Scientist: A lysine stands out at this site, its positive charge set among the leucines of a helix. The target is a LAGLIDADG homing endonuclease domain-containing protein from Leptosphaeria maculans, and the binder is a nanobody.

The target sequence is: MDAEGCFFVKSLYNKNNELRFVLGCQITQHSRDSLVMHKICSFFNCGRVEVSRMIYDNYVVTKLPDINKIIIPFFTKYPIRGSKRKEFECWVDVAKLMSSKAHLTKEGSEKILQTKLQMNTFRKEDGNN

The starting nanobody is: QVQLQESGGGLVQAGGSLRLSCAASGSIDDGTTMGWYRQAPGKQRELVAVILGKVTLYADSVKGRFTISRDNAKNTVYLQMDSLRPEDTAVYYCNADDDEYPFRDYWGQGTQVTVSS

A model of the two together, with the target as the first chain:
């Protein structure tokens, strides 16, 4: 399996009825290429490498300052194409909402959830199965 | 790995009601984001309703007419659709987030809802 990249918003709902979010991006590659992931981490000077299922390495960035200062500017300069571009734009909107502390209010949290769920529509829009 | 199966669609006159069901093959709980989407011919798929724990959200076009609910014991999510209008005509799809892989989600095959005037 070759390298795979994604932008994600993870919504978390705990037993105390608190809605929380993790904004992140991830690149996944087979572990035989693990040096590439560490080079990516050094290049951006942020993020971390995690091992998944003993055969995949994941480069993961979840800190909002790193997303705003490093990741978003990089992909603004080197634009993503296709349906991934629409997903990226929604992802950037979530970063803006979280930067303005919208996630600390009910209305803002609902807006973030709605924006995250709009990303799902772009995946199905391509007519897959 | 979750499989979703919608049911309950059909033909109904304007002003009528339908209840859609989405049965899941794997366990779902309050931490799983579940939603209903719809797609009319020639239009983009749009969010209709979402449920995550006690949080529910609705598209403005259906607010007050549609109600999403969850029965975790039956692994089923429902969409109660009241006061149906011809513009509600679409294929309705159920969606669930993946708990482990945040870039994955699961879709059902869809159920047709047709509202005649």
């Amino acid at each position: 399996m070759d390298a795979e990249g994604c932008f994600f918003v993870k919504s978390l709902y705990n037993k105390n009825n608190e809605l929380r979010f993790v904004l992140g991006c991830q690149i996944t590659q087979h572990s035989r290429d693990s040096l590439v992931m560490h080079k990516i981490c050094s290049f951006f000077n942020c993020g971390r490498v995690e091992v998944s299922r003993m055969i995949y390495d994941n480069y993961v960035v979840t800190k909002l300052p790193d997303i705003n200062k490093i990741i978003i500017p990089f992909f603004t300069k080197y634009p993503i194409r296709g349906s991934k571009r629409k997903e990226f734009e929604c992802w950037v909107d979530v970063a803006k909402l979280m930067s303005s502390k919208a996630h600390l209010t009910k209305e803002g949290s609902e807006k973030i959830l709605q924006t995250k769920l709009q990303m799902n529509t772009f995946r199905k829009e391509d007519g897959n199965n | 790995q979750v499989q979703l199966q919608e049911s309950g669609g059909g033909l109904v006159q304007a002003g009528g009601s339908l209840r859609l069901s989405c049965a899941a093959s794997g366990s779902i709980d309050d931490g799983t984001t579940m939603g209903w989407y719809r797609q009319a011919p020639g239009k983009q798929r749009e969010l209709v309703a979402v449920i995550l724990g006690k949080v529910t959200l609705y598209a403005d076009s259906v607010k007050g007419r549609f109600t999403i609910s969850r029965d975790n014991a039956k692994n089923t999510v429902y969409l109660q659709m009241d006061s149906l209008r011809p513009e509600d005509t679409a294929v309705y799809y159920c969606n669930a987030d993946d708990d482990e892989y945040p870039f994955r989600d699961y879709w059902g095959q869809g159920t047709q809802v047709t509202v005649s005037s």

How do they meet?

Colleague: That lysine, Lys116, forms a salt bridge with the binder's Asp97 in CDR3. The binder's framework and CDR2 cover the helix, while CDR2 and CDR3 also reach the target's strands. Numbering runs sequentially along each chain, without an antibody scheme. All structures and outcomes here come from comparing computed predictions, not from measurement.

Scientist: What does changing the binder's aspartate 97 to alanine do?

Colleague: The mutant is predicted to bind more tightly, and Ala97 is kept. The salt bridge disappears, and alanine only grazes target Asn120. The nanobody shifts, losing hydrogen bonds from its Tyr37 but bringing Val50 against target Leu113 and Leu52 against target Ser11 and Phe21. That packing may outweigh the lost polar contacts.

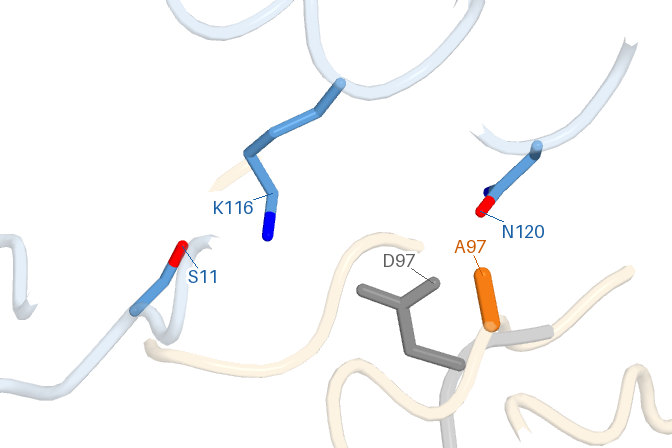
Aspartate 97 to alanine, with the old side chain gray, the new one orange, and target Ser11, Lys116 and Asn120 blue. In every panel, a dashed line is a polar contact in that particular model; the description keeps to bonds found in a majority of the models.

Scientist: And valine 55 to isoleucine with alanine 97 to glutamine?

Colleague: Predicted affinity rises, making this the best design so far. The larger Ile55 retains valine's contacts with target Ser109, Glu110 and Leu113 and adds Leu19. Gln97 brushes the helix, and binder Asp105 gains a hydrogen bond to target Asn120. Either substitution could be responsible.

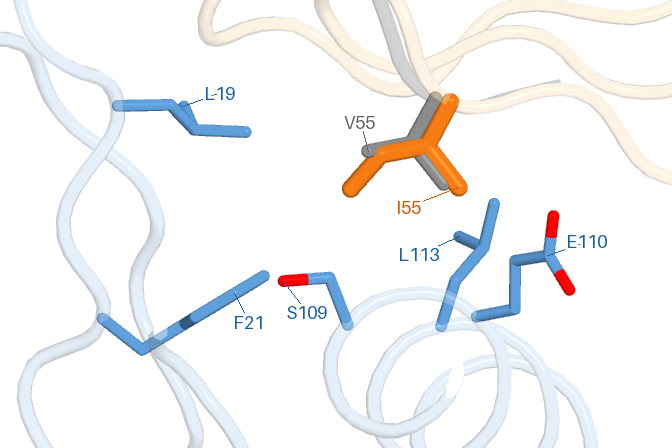
Valine 55 to isoleucine, with target Leu19, Ser109, Glu110 and Leu113.

Scientist: What about threonine 33 to serine with phenylalanine 103 to isoleucine?

Colleague: This is expected to be a far weaker binder, with no reliable placement on the target. Thr33 made only glancing contact, whereas Phe103 lay against target Cys6, Phe8 and Arg123. Losing that broad ring is the likelier cause, though it is not isolated here.

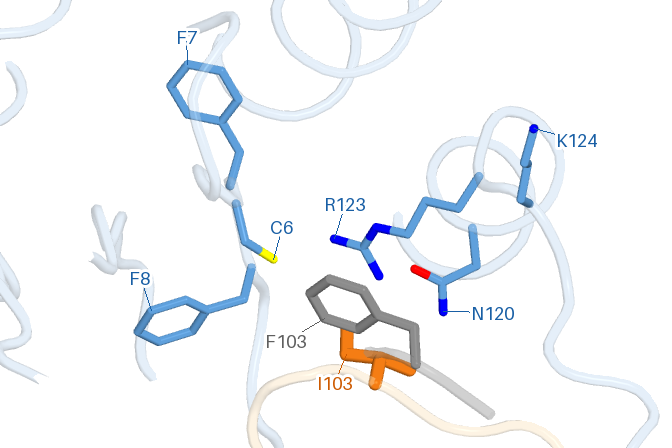
Phenylalanine 103 to isoleucine, with target Cys6, Phe8 and Arg123.

Scientist: Aspartate 30 to asparagine, together with glutamate 100 to arginine?

Colleague: Predicted affinity falls. Asn30 still rests on target Tyr13, but Arg100 gives up glutamate's salt bridge to target Lys10 and hardly reaches it. Placing a positive charge near that lysine plausibly contributes.

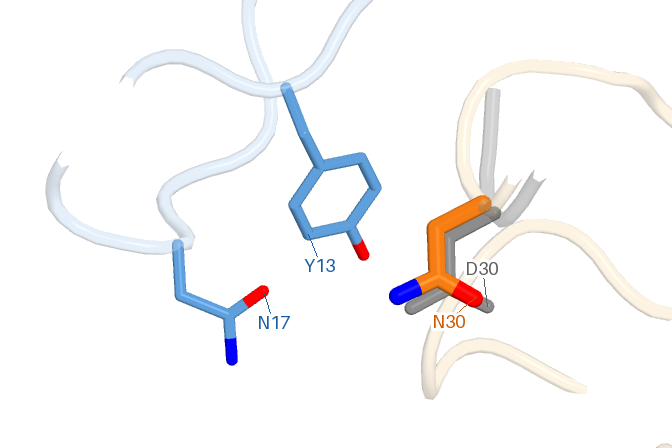
Aspartate 30 to asparagine, with target Tyr13 and Asn17.

Scientist: How do isoleucine 55 to leucine and aspartate 99 to glutamate fare?

Colleague: The mutant is predicted to bind more weakly. Leu55 loses target Leu19. The longer Glu99 preserves the bonds to target Ser11 and Lys116 but no longer lies against Lys10. The two effects cannot be separated.

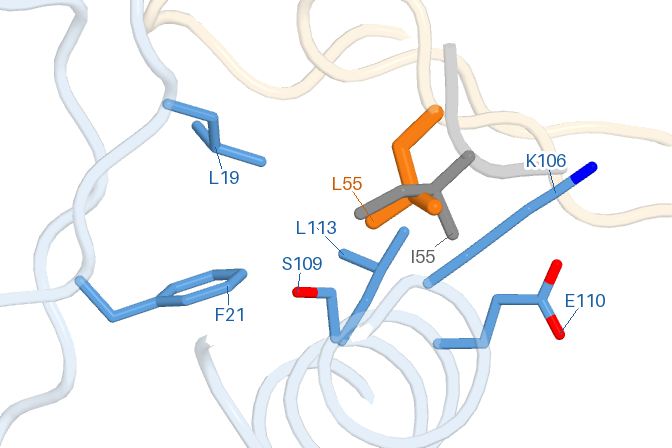
Isoleucine 55 to leucine, with target Leu19, Ser109, Glu110 and Leu113.

Scientist: And leucine 57 to tyrosine?

Colleague: Predicted affinity is about the same, so leucine stays. The ring keeps target Gln114 and exchanges Glu110 and Leu113 for Leu117, apparently an even trade along the helix.

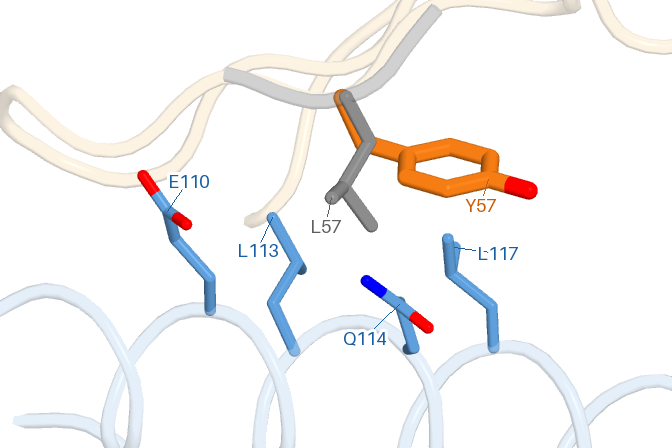
Leucine 57 to tyrosine, with target Glu110, Leu113, Gln114 and Leu117.

Scientist: What happens with glutamine 97 to glutamate?

Colleague: Predicted affinity falls sharply. Where glutamine only skimmed the helix, glutamate forms a salt bridge with target Lys116. The nanobody shifts, and its Val50 and Leu52 lose target Leu113 and Ser11, respectively. As with the original aspartate, an acid here seems to favor a less well packed arrangement.

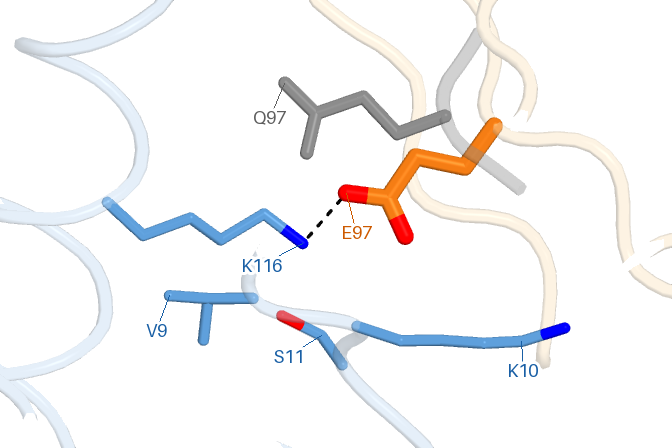
Glutamine 97 to glutamate, with the old binder laid onto the new pose beside target Lys10, Ser11 and Lys116.

Scientist: Leucine 57 to isoleucine?

Colleague: It is expected to bind about as tightly as the best design so far, and is not adopted. Isoleucine holds target Leu113 and Gln114 but loses Glu110, suggesting that this last contact is dispensable.

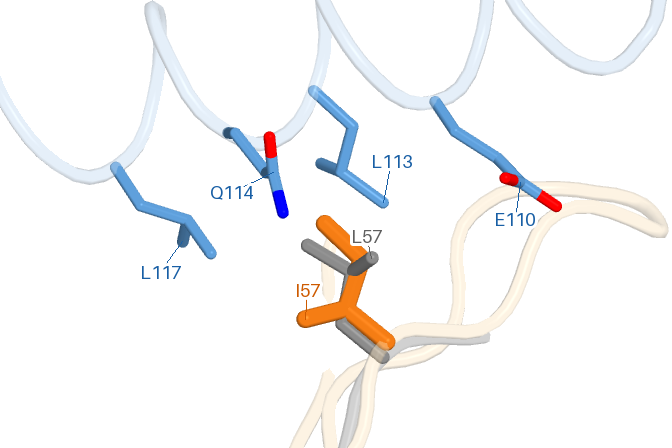
Leucine 57 to isoleucine, with target Glu110, Leu113 and Gln114.

Scientist: What about leucine 57 to tyrosine with phenylalanine 103 to glutamine?

Colleague: This mutant is predicted to bind far more weakly, and its position on the target is uncertain. Since Tyr57 alone made little difference, the evidence points to position 103. A flexible, polar amide probably cannot replace an aromatic ring against target Cys6 and Phe8.

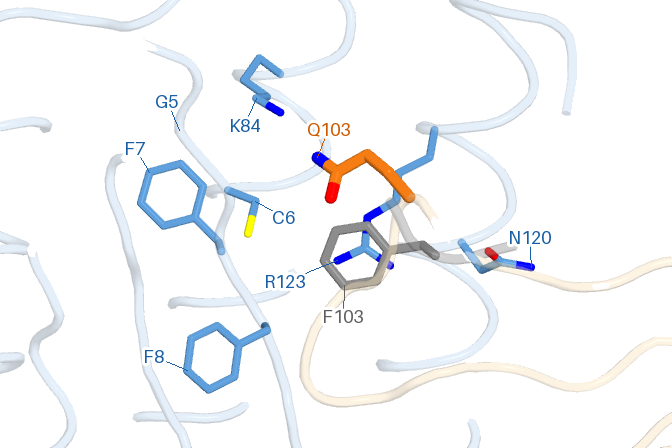
Phenylalanine 103 to glutamine, with target Cys6, Phe8 and Arg123.

Scientist: And arginine 104 to lysine?

Colleague: Predicted affinity hardly moves, and arginine stays. It only brushes target Lys124, and lysine finds no lasting partner, so there seems little to gain or lose.

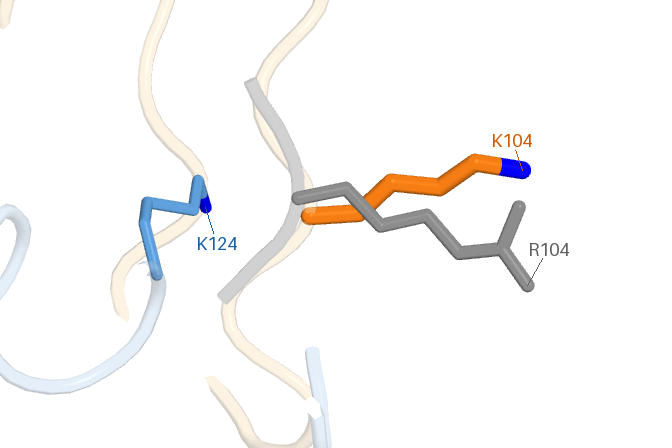
Arginine 104 to lysine, with target Lys124.

Scientist: How about glycine 31 to alanine with isoleucine 55 to leucine?

Colleague: This is expected to be a stronger binder, and both substitutions carry forward. Ala31 rests on target Tyr13, replacing glycine's backbone hydrogen bond to Ser11. Leu55 keeps target Ser109 and trades Leu19, Glu110 and Leu113 for Phe21, while binder Thr33 gains a hydrogen bond to target Lys116. Leu55 also appeared in a losing pair, so alanine or the combination may be what helps.

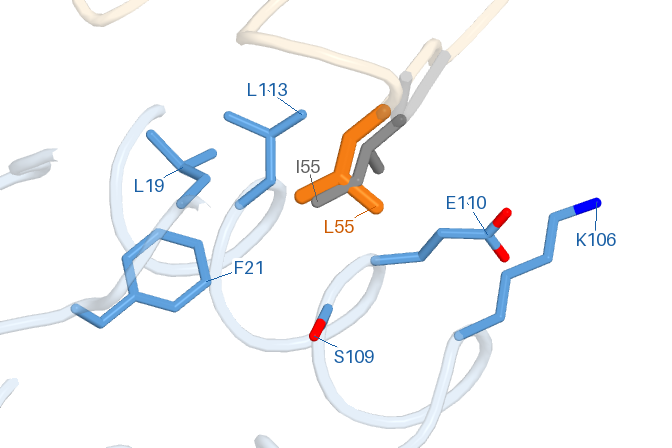
Isoleucine 55 to leucine, with target Leu19, Phe21, Ser109 and Leu113.

Scientist: Alanine 31 to glycine, with leucine 52 to isoleucine?

Colleague: Against the new best design so far, predicted affinity falls. Without the methyl group, Gly31 scarcely reaches target Tyr13. Ile52, branching closer to the backbone, keeps target Ser11 and Leu113 but loses Leu19 and Phe21. Both losses of packing may matter.

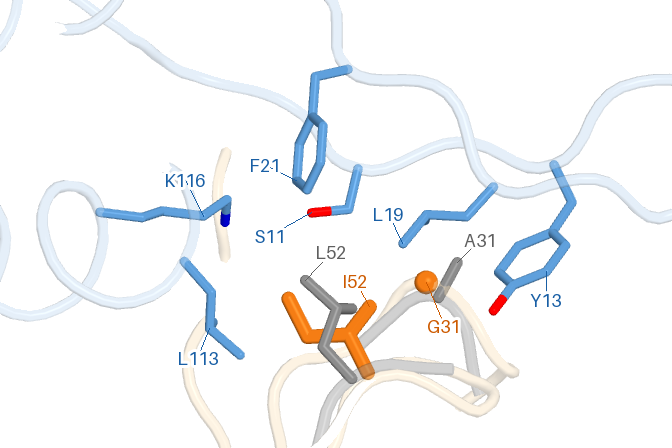
Leucine 52 to isoleucine and alanine 31 to glycine, with target Ser11, Tyr13, Leu19 and Phe21.

Scientist: What does glutamine 97 to glutamate do in this background?

Colleague: The mutant is predicted to bind more weakly. Gln97 by now hydrogen-bonds to target Asn120; glutamate keeps that bond and adds the Lys116 salt bridge. However, binder Glu100 loses its packing with target Lys10, and binder Asp105 its bond to Asn120. With the binder's Asp99 already paired to Lys116, another acid may not repay the cost of shedding its water.

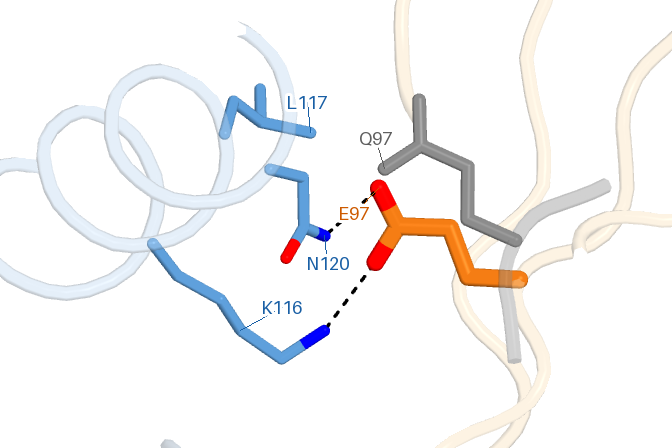
Glutamine 97 to glutamate, with target Lys116, Leu117 and Asn120.

Scientist: And glutamine 97 to alanine with tyrosine 101 to leucine?

Colleague: A weaker binder is expected. Ala97 loses the hydrogen bond to target Asn120. Leu101 still touches target Cys6 but loses tyrosine's packing and hydrogen bond with Glu4. Each substitution removes a polar contact, so neither takes the blame alone.

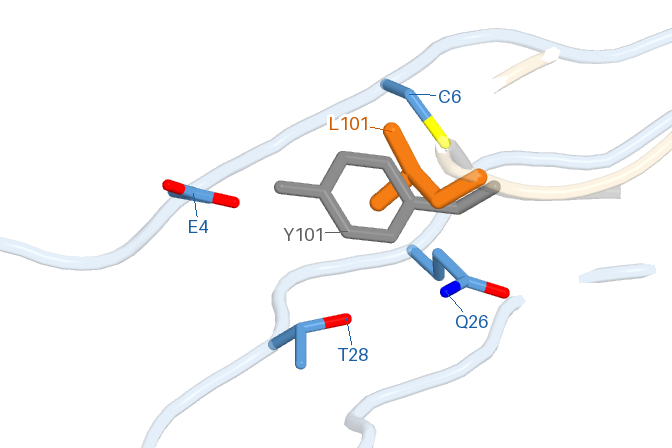
Tyrosine 101 to leucine, with target Glu4 and Cys6.

Scientist: Aspartate 30 to methionine, with leucine 55 to valine?

Colleague: Predicted affinity is essentially unchanged, and neither is kept. Met30 lies against target Tyr13 without aspartate's hydrogen bond, while Val55 exchanges target Phe21 for Glu110 and Leu113. The effects may be small or may cancel.

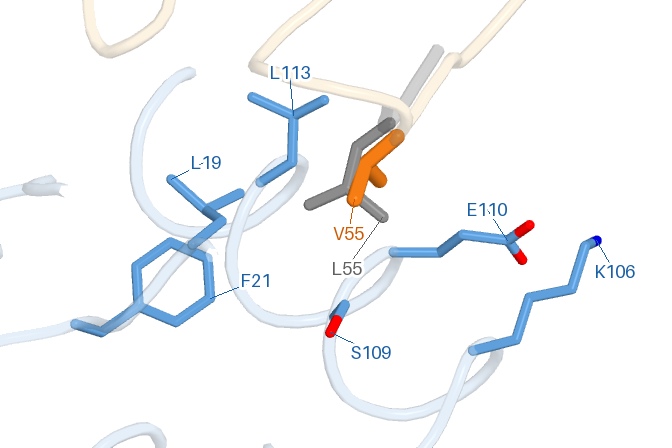
Leucine 55 to valine, with target Phe21, Ser109, Glu110 and Leu113.

Scientist: What about valine 50 to tryptophan?

Colleague: Predicted affinity falls steeply. Valine touches target Leu113 and Leu117, whereas tryptophan retains only Leu117. Binder Thr33 also loses its bond to target Lys116. The ring is probably too bulky to sit here without disturbing its neighbors.

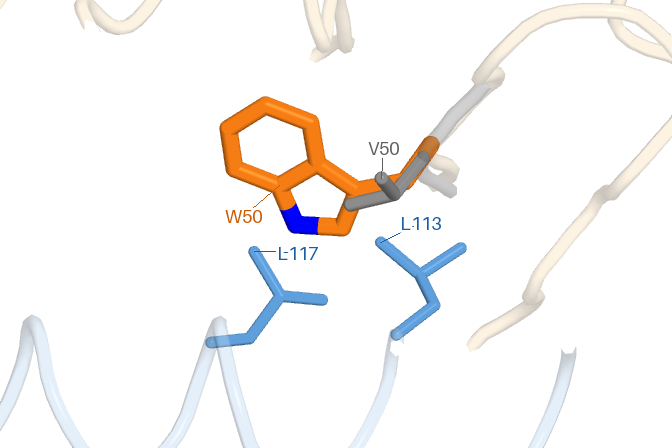
Valine 50 to tryptophan, with target Leu113 and Leu117.

Scientist: Which design comes out best overall?

Colleague: The one that combines glycine 31 to alanine, valine 55 to leucine and aspartate 97 to glutamine. It is predicted to bind far more tightly than the start, with a confidently modelled interface.

Its sequence is: QVQLQESGGGLVQAGGSLRLSCAASGSIDDATTMGWYRQAPGKQRELVAVILGKLTLYADSVKGRFTISRDNAKNTVYLQMDSLRPEDTAVYYCNAQDDEYPFRDYWGQGTQVTVSS

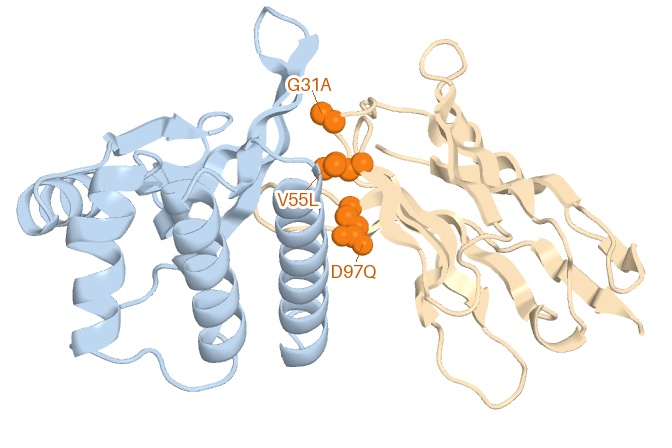
The whole final complex, with the target pale blue, the binder pale orange and the side chains that differ from the start as orange spheres.

Scientist: So what does this target want from a binder?

Colleague: The predictions favor aliphatic side chains in CDR2: a compact Val50 against target Leu113 and Leu117, and Leu52 reaching target Leu19 and Phe21. Binder position 57 tolerates other hydrophobic residues, and 55 may too. In CDR3, they favor an aromatic Phe103 against target Cys6, Phe8 and Arg123, and a neutral Gln97 beside target Asn120.

Paired substitutions give more tentative support to Ala31 on target Tyr13, Tyr101 at target Glu4, and the acids Asp99 and Glu100 near target Lys116 and Lys10. The predictions argue against great bulk at binder position 50, losing the ring at 103, and an acid at 97, even though that acid makes a salt bridge.